Varying a nanobody against a bacterial phosphohistidine phosphatase

The target was a bacterial phosphohistidine phosphatase: MRHAKSAYPEGVADHDRPLAPRGQREAGLAGDWLRGQLPTIDLVLCSTATRTRETLARTGIDAPVRYVDRLYDSTPGIVIDEINGVGDEVRTLLVVGHEPTTSALALALADPETTNSDAAERISMKFPTSAMAMLRLNGSWADLELGSAQLVDFHVPR

The starting nanobody, numbered sequentially along its chain, was: EVQLVESGGGVVQPGRSLRLSCAASGFTISNHFMHWVRQAPGKGLEWIGNIFFLDLTVYNPSLKSLVTISRDDSTNTLYLQMNSLRAEDTAIYYCARHGYDDSSPNDDDDSFYWGKGTLVTVSS

Predicted structure:
């Protein structure tokens, strides 16, 4: 999930930028959509940036959260490393992060033979704020690597 | 300043191959999603594909068998290889860098940094 639409108040560092009113509303819509999709989120990995924290809060998701500093200004490799440390008791993981990492991660994890090609094309064109890429894994979190997942859906809560 | 300069366009016969280049300056292309997009006369933009992290590519499914996107990080240059050209491939070809601008009130607006384009004319 990419964080929701952010504001640019004067004198606020990038890490501390809050959500705009549009972002608050759309993060709520994202939470409503996720609750309709099931299964329930078992763990969240969330960037330490204010906008990702506020996005998560506005979704209304009730799950354990790990705030991970490395997800701010991150890479797909860094995010995969964090996911590889997730325990096997977790069935459904949410990652709340930033562009371009969210796009690059979703497309890099996707097996080109099993992936929803419309989702991959949409992600390639634009990953809007509050949007979510949905992936299915057949293996453990520790075994997650490039091309090892199925990209199944891409949702923009508008 | 971000700059993208396409080259390699011109007039070509049907069935021939052509390689387009995009020289990038002001940024490192390996750190970004890089795209090729074309616009046929009187038509909208058609996305060809991208190249991103670890030289991974995604293509427009209708063009996937006809095109190859690559890059050379040592020269900061993006390439589009086109094969078996047809009259319908006549277009202005643009390279683009994906920008992620969440500073604007409308983050759904165009966030691409565009080159000037290079014209490819396939004989009709």
């Amino acid at each position: 999930m990419r964080h929701a639409k952010s504001a640019y108040p004067e004198g606020v560092a990038d890490h501390d930028r809050p959500l705009a009113p549009r972002g608050q509303r759309e993060a709520g819509l994202a939470g409503d959509w996720l609750r309709g999709q099931l299964p329930t989120i078992d763990l969240v990995l969330c960037s330490t940036a204010t906008r990702t924290r506020e996005t998560l809060a506005r979704t209304g998701i009730d799950a354990p959260v790990r705030y991970v500093d490395r997800l701010y200004d991150s890479t797909p490799g860094i995010v995969i490393d964090e996911i590889n440390g997730v325990g096997d008791e977790v069935r459904t993981l949410l990652v709340v992060g930033h562009e371009p990492t969210t796009s690059a991660l979703a497309l890099a994890l996707a097996d080109p033979e099993t992936t929803n090609s419309d989702a991959a094309e949409r992600i390639s064109m634009k990953f809007p704020t509050s949007a979510m890429a949905m992936l299915r894994l057949n293996g453990s979190w520790a075994d997650l690597e490039l091309g090892s997942a199925q990209l199944v859906d891409f949702h923009v809560p508008r | 300043e971000v700059q993208l300069v396409e080259s390699g366009g011109g007039v070509v016969q049907p069935g021939r191959s052509l390689r387009l280049s995009c020289a990038a300056s002001g940024f490192t292309i390996s750190n970004h999603f890089m795209h090729w997009v074309r616009q046929a006369p009187g038509k909208g933009l058609e996305w060809i594909g991208n190249i991103f992290f670890l030289d991974l590519t995604v293509y427009n499914p209708s063009l996937k068998s006809l095109v190859t996107i690559s890059r050379d990080d040592s020269t900061n240059t993006l390439y589009l290889q086109m094969n078996s050209l047809r009259a319908e491939d006549t277009a202005i070809y643009y390279c683009a860098r994906h920008g992620y601008d969440d500073s604007s009130p409308n983050d759904d607006d165009d966030s691409f940094y565009w080159g000037k384009g290079t014209l490819v004319t396939v004989s009709s």

Every structure and binding effect described here was computed, not measured.

The first candidate put arginine in place of Pro105 in the binder's CDR3 loop, and was predicted to bind far worse than the starting design, which served as the reference. The proline's backbone had hydrogen-bonded to target Arg22. The mutant could not be placed reliably, but a long, positive side chain may have been unwelcome near that arginine and target Lys5.

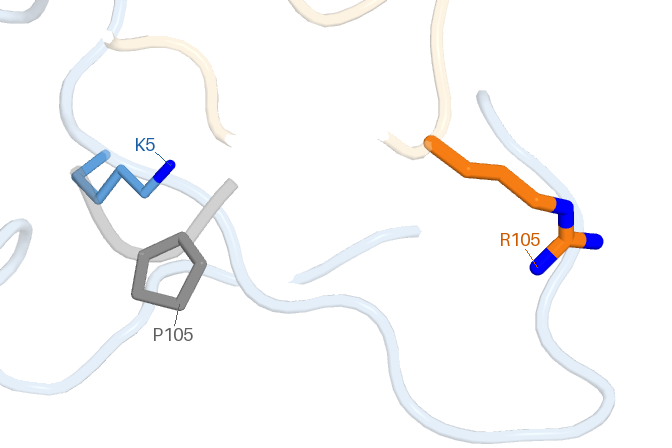
Arginine (orange) in place of Pro105 (gray), overlaid on the reference pose, with target Lys5 in blue. These views use one predicted model apiece and draw its polar contacts as dashes; the discussion ignores those that don't recur across predictions.

Phenylalanine in place of Asp107, also in CDR3, was predicted to impair binding severely. The aspartate had formed a salt bridge with target Arg22, hydrogen-bonded to Thr129 and rested against Lys5. No dependable model of the new complex emerged, though a bulky, oily ring plausibly suited this polar patch poorly.

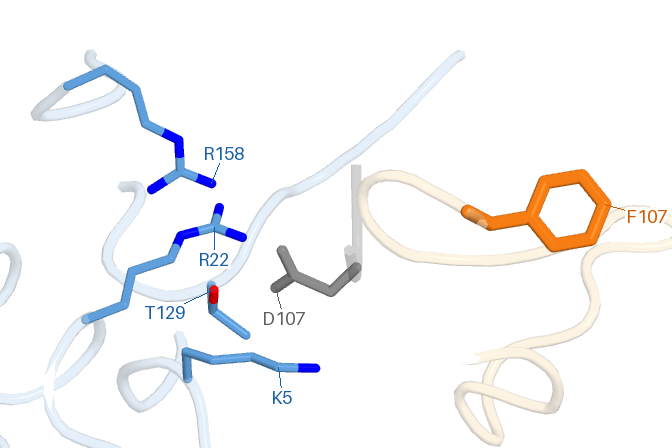
Phenylalanine in place of Asp107, overlaid on the reference pose beside target Lys5, Arg22 and Thr129.

With leucine in place of Phe112 in CDR3, the nanobody was predicted to bind worse. The ring had only grazed target Met125, and leucine made no lasting contact. Contacts shifted elsewhere in CDR2 and CDR3, so the phenylalanine may have helped position the binder's loops.

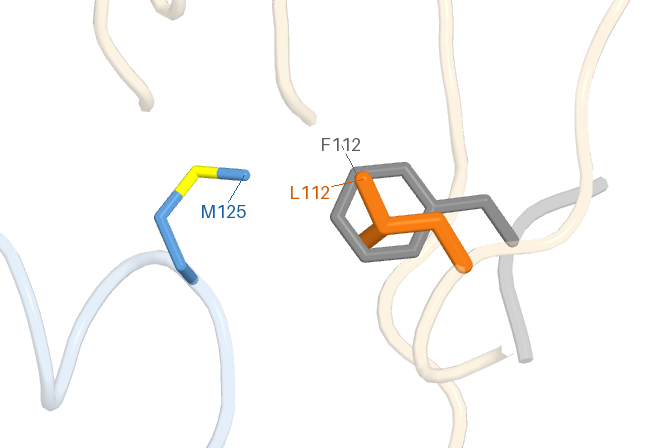
Leucine in place of Phe112, with target Met125.

The next candidate combined lysine in place of Phe52 in CDR2 with valine in place of Tyr100 in CDR3, a pairing predicted to be very harmful. Phe52 had covered the target's Ala104, Leu107 and Ala108, while Tyr100 lay against its Glu99 and Pro100. A charge on that hydrophobic patch or the loss of either ring could have been responsible, but the new pose was uncertain.

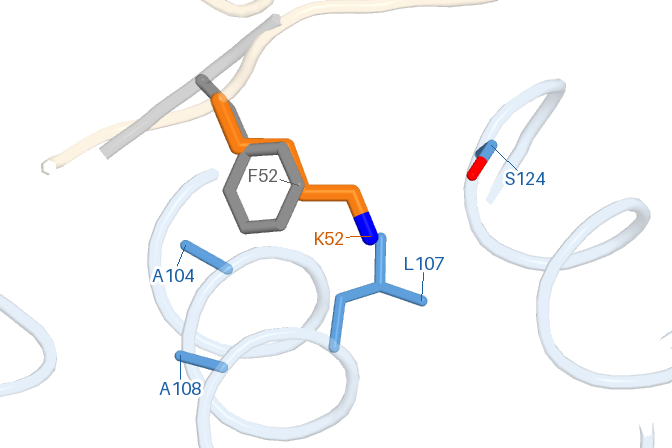
Lysine in place of Phe52, overlaid on the reference pose beside target Ala104, Leu107 and Ala108.

Proline in place of Asp102 in CDR3 was predicted to impair binding. The aspartate had paired with target Arg17 and made hydrogen bonds to His3, Lys5 and Tyr8, some through its backbone. Proline restricts the backbone and lacks an amide hydrogen, so it may have distorted the loop, although there was no reliable pose to confirm this.

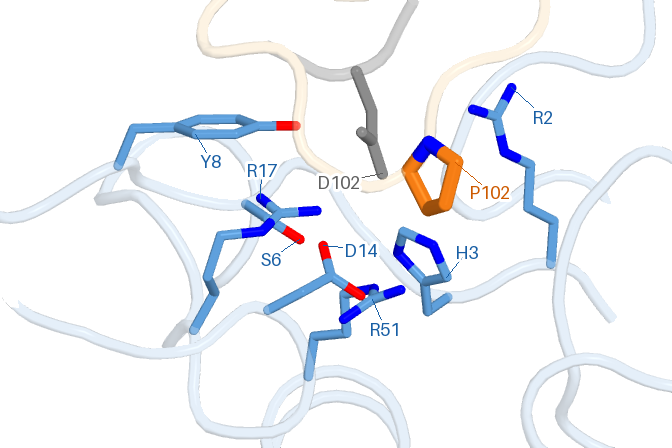
Proline in place of Asp102, overlaid on the reference pose beside target His3, Tyr8 and Arg17.

A candidate with serine in place of Asp107 and threonine in place of Asp109 was predicted to bind worse. Asp107 had paired with target Arg22, whereas Asp109 had merely brushed target Lys126. Removing negative charge from CDR3 perhaps weakened its attraction to this basic surface, but the new contacts were unresolved and neither mutation could be singled out.

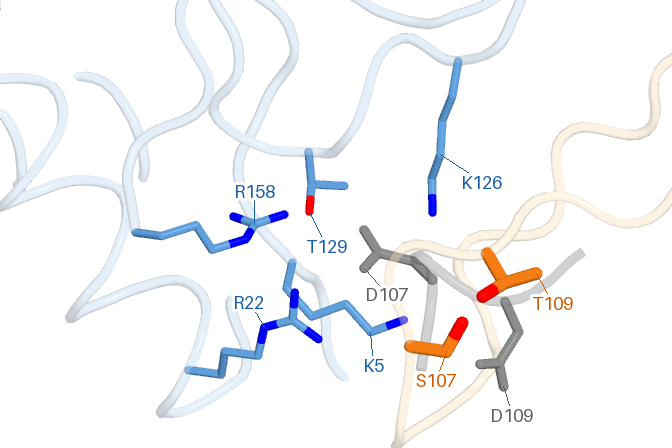
Serine and threonine in place of Asp107 and Asp109, with target Arg22, Lys126 and Thr129.

Tryptophan in place of Asp108 in CDR3 was predicted to be harmful. The aspartate had formed salt bridges with the target's Arg22, Lys126 and Arg158, while tryptophan simply leaned on Lys126. A neutral ring probably could not substitute for a carboxylate within that positive cluster.

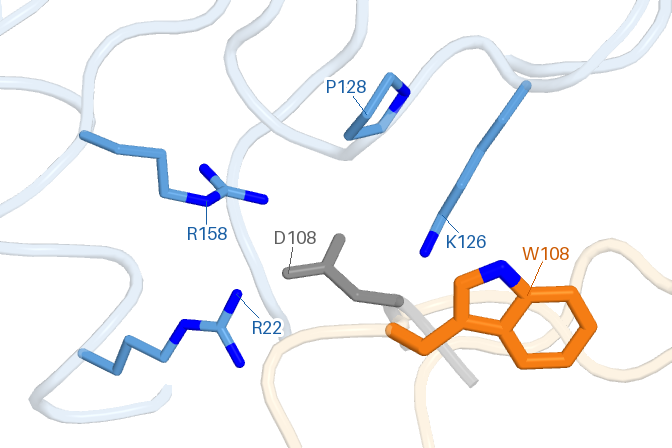
Tryptophan in place of Asp108, with target Arg22, Lys126 and Arg158.

Glutamine in place of the binder's His98, near the start of CDR3, gave a candidate predicted to bind much worse. The histidine had made only glancing contact with target Ser124, Met125 and Lys126, and the mutant had no trustworthy pose. Such faint contacts did not explain so large a loss.

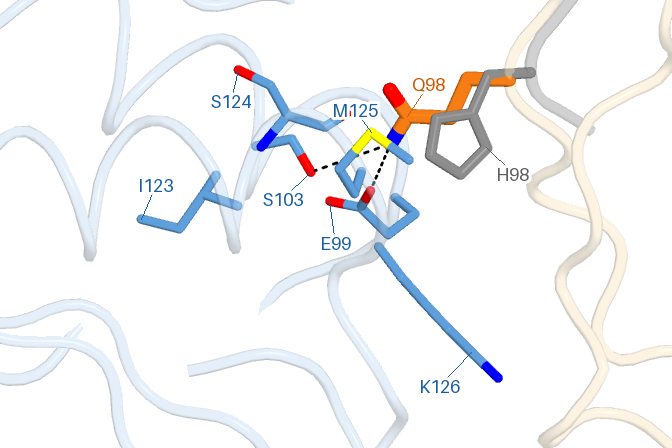
Glutamine in place of binder His98, with target Ser124, Met125 and Lys126.

Arginine in place of the same His98 was predicted to improve binding greatly. Where histidine had skimmed the surface, arginine formed a salt bridge with target Glu99, hydrogen-bonded to the target's Ser103 and the backbone of Ile123 and Ser124, and lay against Met125. Binder His35 also gained a hydrogen bond to the Ser124 backbone. Arginine's reach and its positive, hydrogen-donating tip likely suited this oxygen-rich site. This candidate became the reference.

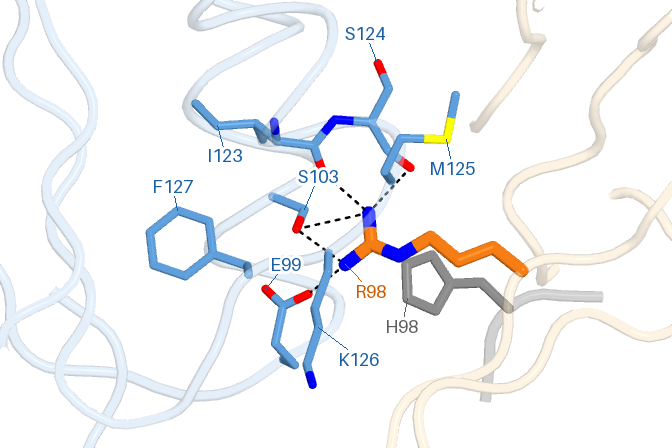
Arginine in place of binder His98, with target Glu99, Ser103, Ile123, Ser124 and Met125.

In CDR2, phenylalanine in place of Leu54 together with tyrosine in place of Leu56 was predicted to impair binding. Position 54 lost its slight contact with target Leu146, while Tyr56 kept the contact with target Ala108 and reached Leu146 itself. Binder Phe33 came away from target Leu107, suggesting that the larger rings disturbed the neighboring fit.

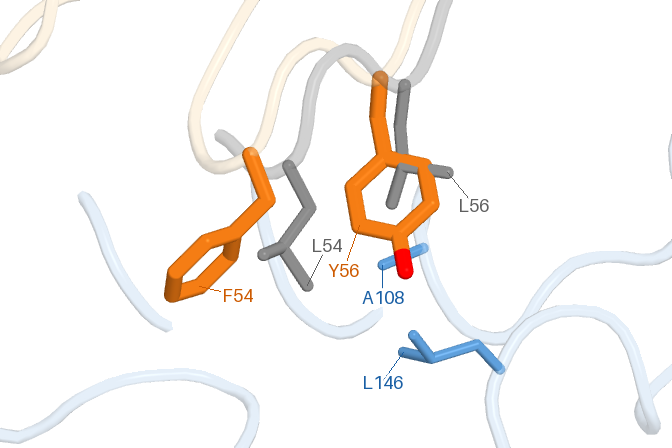
Phenylalanine and tyrosine in place of Leu54 and Leu56, with target Ala108 and Leu146.

Phenylalanine in place of the binder's Ser103, with asparagine in place of Asp107, was predicted to be harmless. The serine had hardly met target Tyr8, whereas the ring settled against the target's Tyr72, Asp73 and His98. Position 107 traded packing against target Lys5 for faint contact with Arg2 and Tyr8. Gains and losses in CDR3 may have cancelled, and the reference stayed as it was.

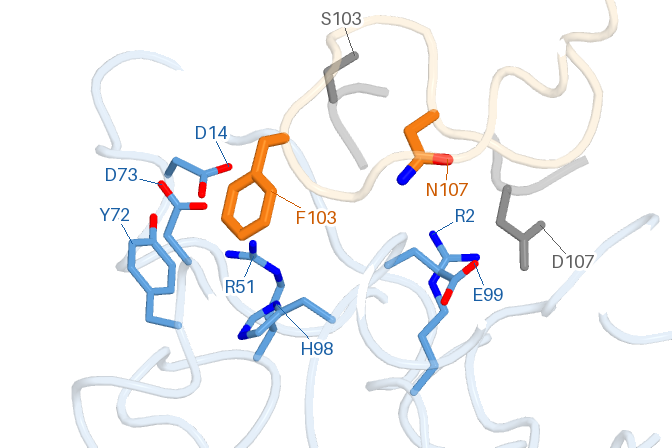
Phenylalanine and asparagine in place of binder Ser103 and Asp107, with the old binder overlaid on the new pose near target Tyr72, Asp73 and His98.

Another candidate carried arginine in place of binder Ser103 and aspartate in place of Asn106, and was predicted to bind about as well as the reference. Position 103 still only grazed target Tyr8, and position 106, previously free, just reached target Lys5. Both charges probably remained largely in solvent. Neither mutation was kept.

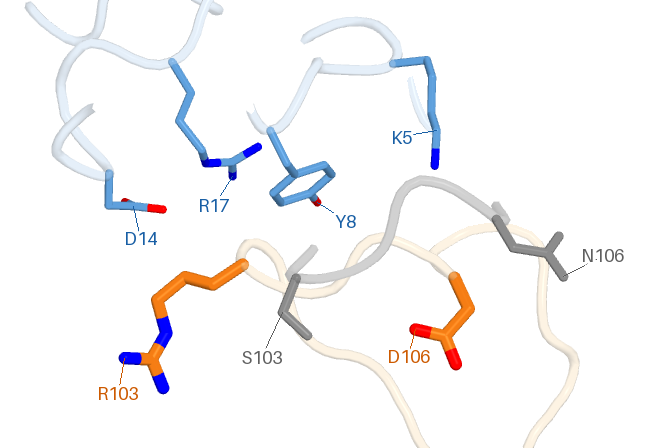
Arginine and aspartate in place of binder Ser103 and Asn106, with target Lys5 and Tyr8.

Tyrosine in place of Phe52 was predicted to be harmful. This CDR2 ring kept its contact with target Ala104 but exchanged Leu107 for Pro100. Tyrosine adds only a hydroxyl, and that polar group may have been hard to accommodate against the hydrophobic helix face.

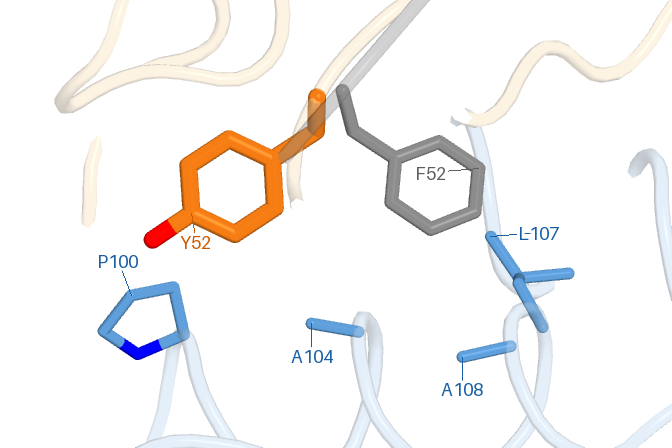
Tyrosine in place of Phe52, with target Pro100, Ala104 and Leu107.

With tryptophan in place of Phe53 and lysine in place of Leu54, the nanobody was predicted to bind better. Phe53 had touched target Pro76 and Ala104, while the broader tryptophan spanned Pro76, Gly77, Ala108 and Leu146. Lysine gave up leucine's marginal contact with Leu146. Wider hydrophobic coverage by CDR2 was a plausible cause, though neither mutation was tried alone. Both joined Arg98 in the reference.

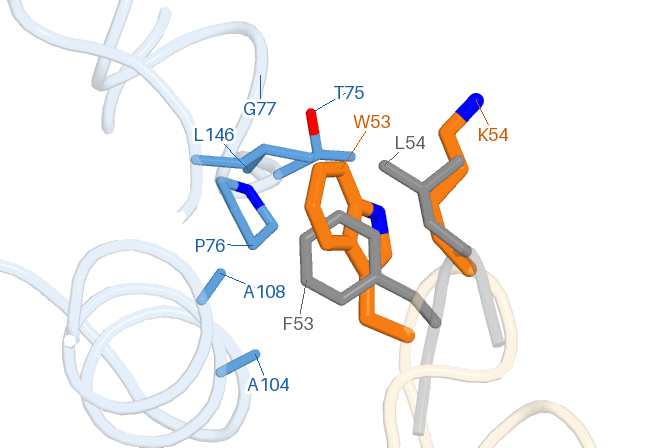
Tryptophan and lysine in place of Phe53 and Leu54, with target Pro76, Gly77, Ala108 and Leu146.

Isoleucine in place of Leu56 was predicted to be helpful. Both side chains sat against target Ala108, so the direct contacts offered little explanation. Elsewhere, binder Phe52 shifted from target Pro100 to Leu107, and binder Asp102 gained a salt bridge with target Arg51. Isoleucine branches closer to the backbone, which may have adjusted how CDR2 sat. It was carried into the reference.

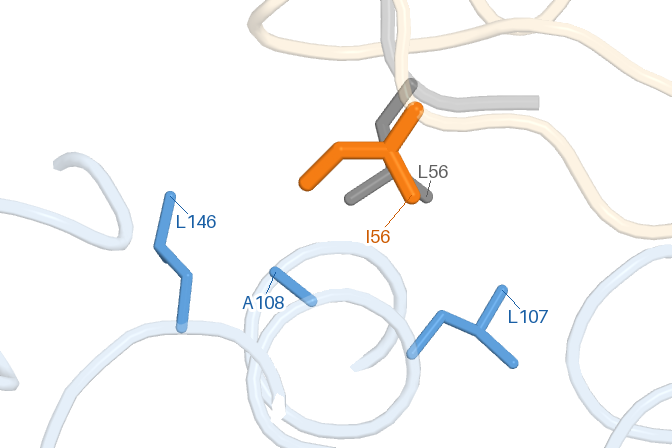
Isoleucine in place of Leu56, with target Leu107, Ala108 and Leu146.

Threonine in place of Arg98 was predicted to impair binding sharply. The salt bridge to target Glu99 and the surrounding hydrogen bonds disappeared, and binder His35 lost its hold on target Ser124. Short and uncharged, threonine apparently could not reach the site that arginine had filled.

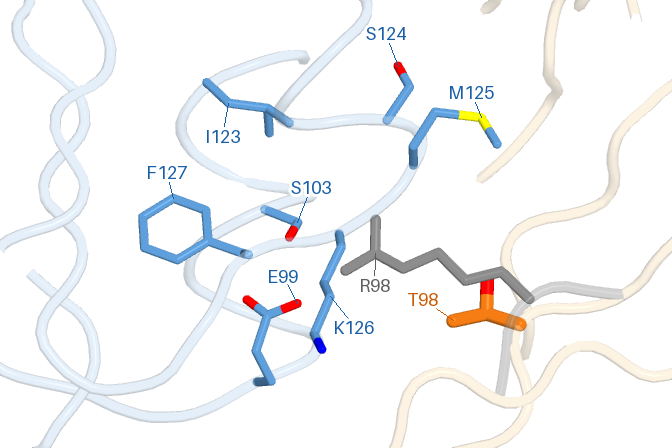
Threonine in place of Arg98, with target Glu99, Ser103, Ile123 and Ser124.

Glutamine in place of Asp102, combined with threonine in place of Pro105, was predicted to leave binding essentially unchanged. Glutamine retained none of the aspartate's contacts, including salt bridges to target Arg2 and Arg51. Threonine lost proline's backbone hydrogen bond to target Lys5 and only brushed Tyr8. New backbone hydrogen bonds from binder Asn106 and Asp107 to target Tyr8 and Arg2 may have compensated. The reference was retained.

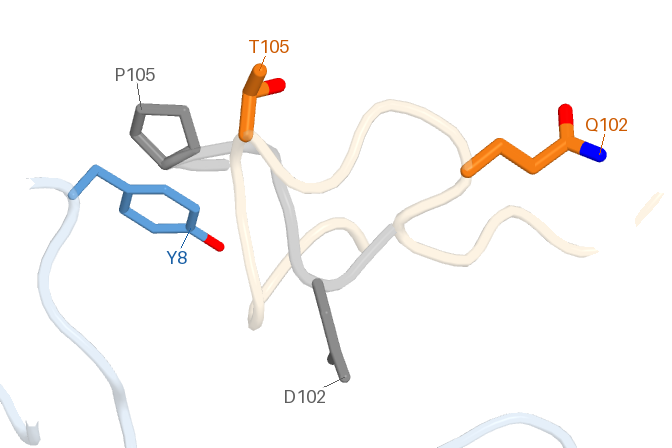
Glutamine and threonine in place of Asp102 and Pro105, with the old binder overlaid on the new pose near target Tyr8.

A candidate with glycine in place of Asn50 in CDR2 was predicted to bind far worse. The hydrogen bond to target Ser124 vanished, binder Trp53 left target Ala108 and Leu146, and binder Phe33 left target Ala104. A new salt bridge between binder Lys64 and target Glu113 did not make up the difference. The asparagine may have both gripped the target and steadied the nearby rings.

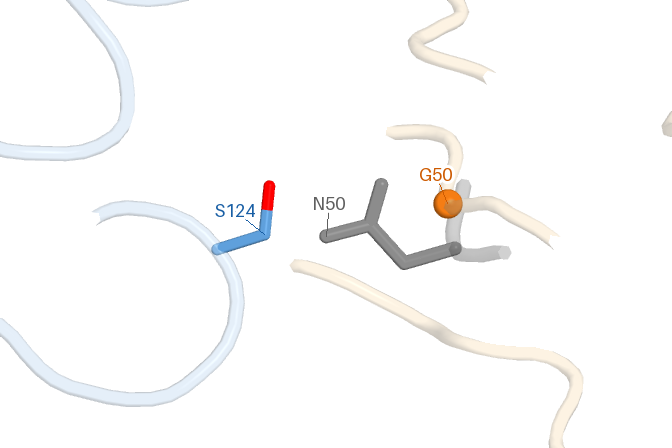
Glycine in place of Asn50, with target Ser124.

The best design overall carried Trp53, Lys54, Ile56 and Arg98, and was predicted to bind far better than the start: EVQLVESGGGVVQPGRSLRLSCAASGFTISNHFMHWVRQAPGKGLEWIGNIFWKDITVYNPSLKSLVTISRDDSTNTLYLQMNSLRAEDTAIYYCARRGYDDSSPNDDDDSFYWGKGTLVTVSS

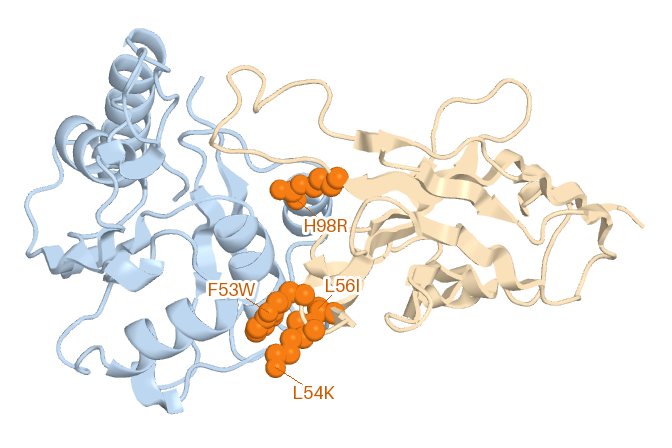
The final complex, with the target in pale blue, the binder in pale orange and the side chains that differ from the start as orange spheres.

For this target, the predictions favored above all an arginine at binder position 98, long enough to reach target Glu99 and the backbone around Ser124. Histidine, glutamine and threonine all fared much worse. Nearby, the predictions favored keeping binder Asn50 as a hydrogen-bonding partner for Ser124, which the binder's His35 and Trp47 also contacted.

Against the target's hydrophobic surface of Pro76, Ala104, Leu107, Ala108 and Leu146, the models preferred closely fitted nonpolar side chains: Phe52, Trp53 (introduced with Lys54) and Ile56, alongside Phe33. A hydroxyl on ring 52, paired aromatics at 54 and 56, and the loss of the binder's Phe112 ring near target Met125 were changes to avoid.

Facing the target's basic residues, the predictions favored aspartate at binder position 108 and a small polar residue, aspartate or possibly asparagine, at 107. Binder positions 102, 103, 105 and 106 tolerated some paired mutations, even when extensive contacts were lost. Even so, the predictions argued against proline at 102, arginine at 105, bulky rings at 107 or 108, and removing the acids at 107 and 109 together.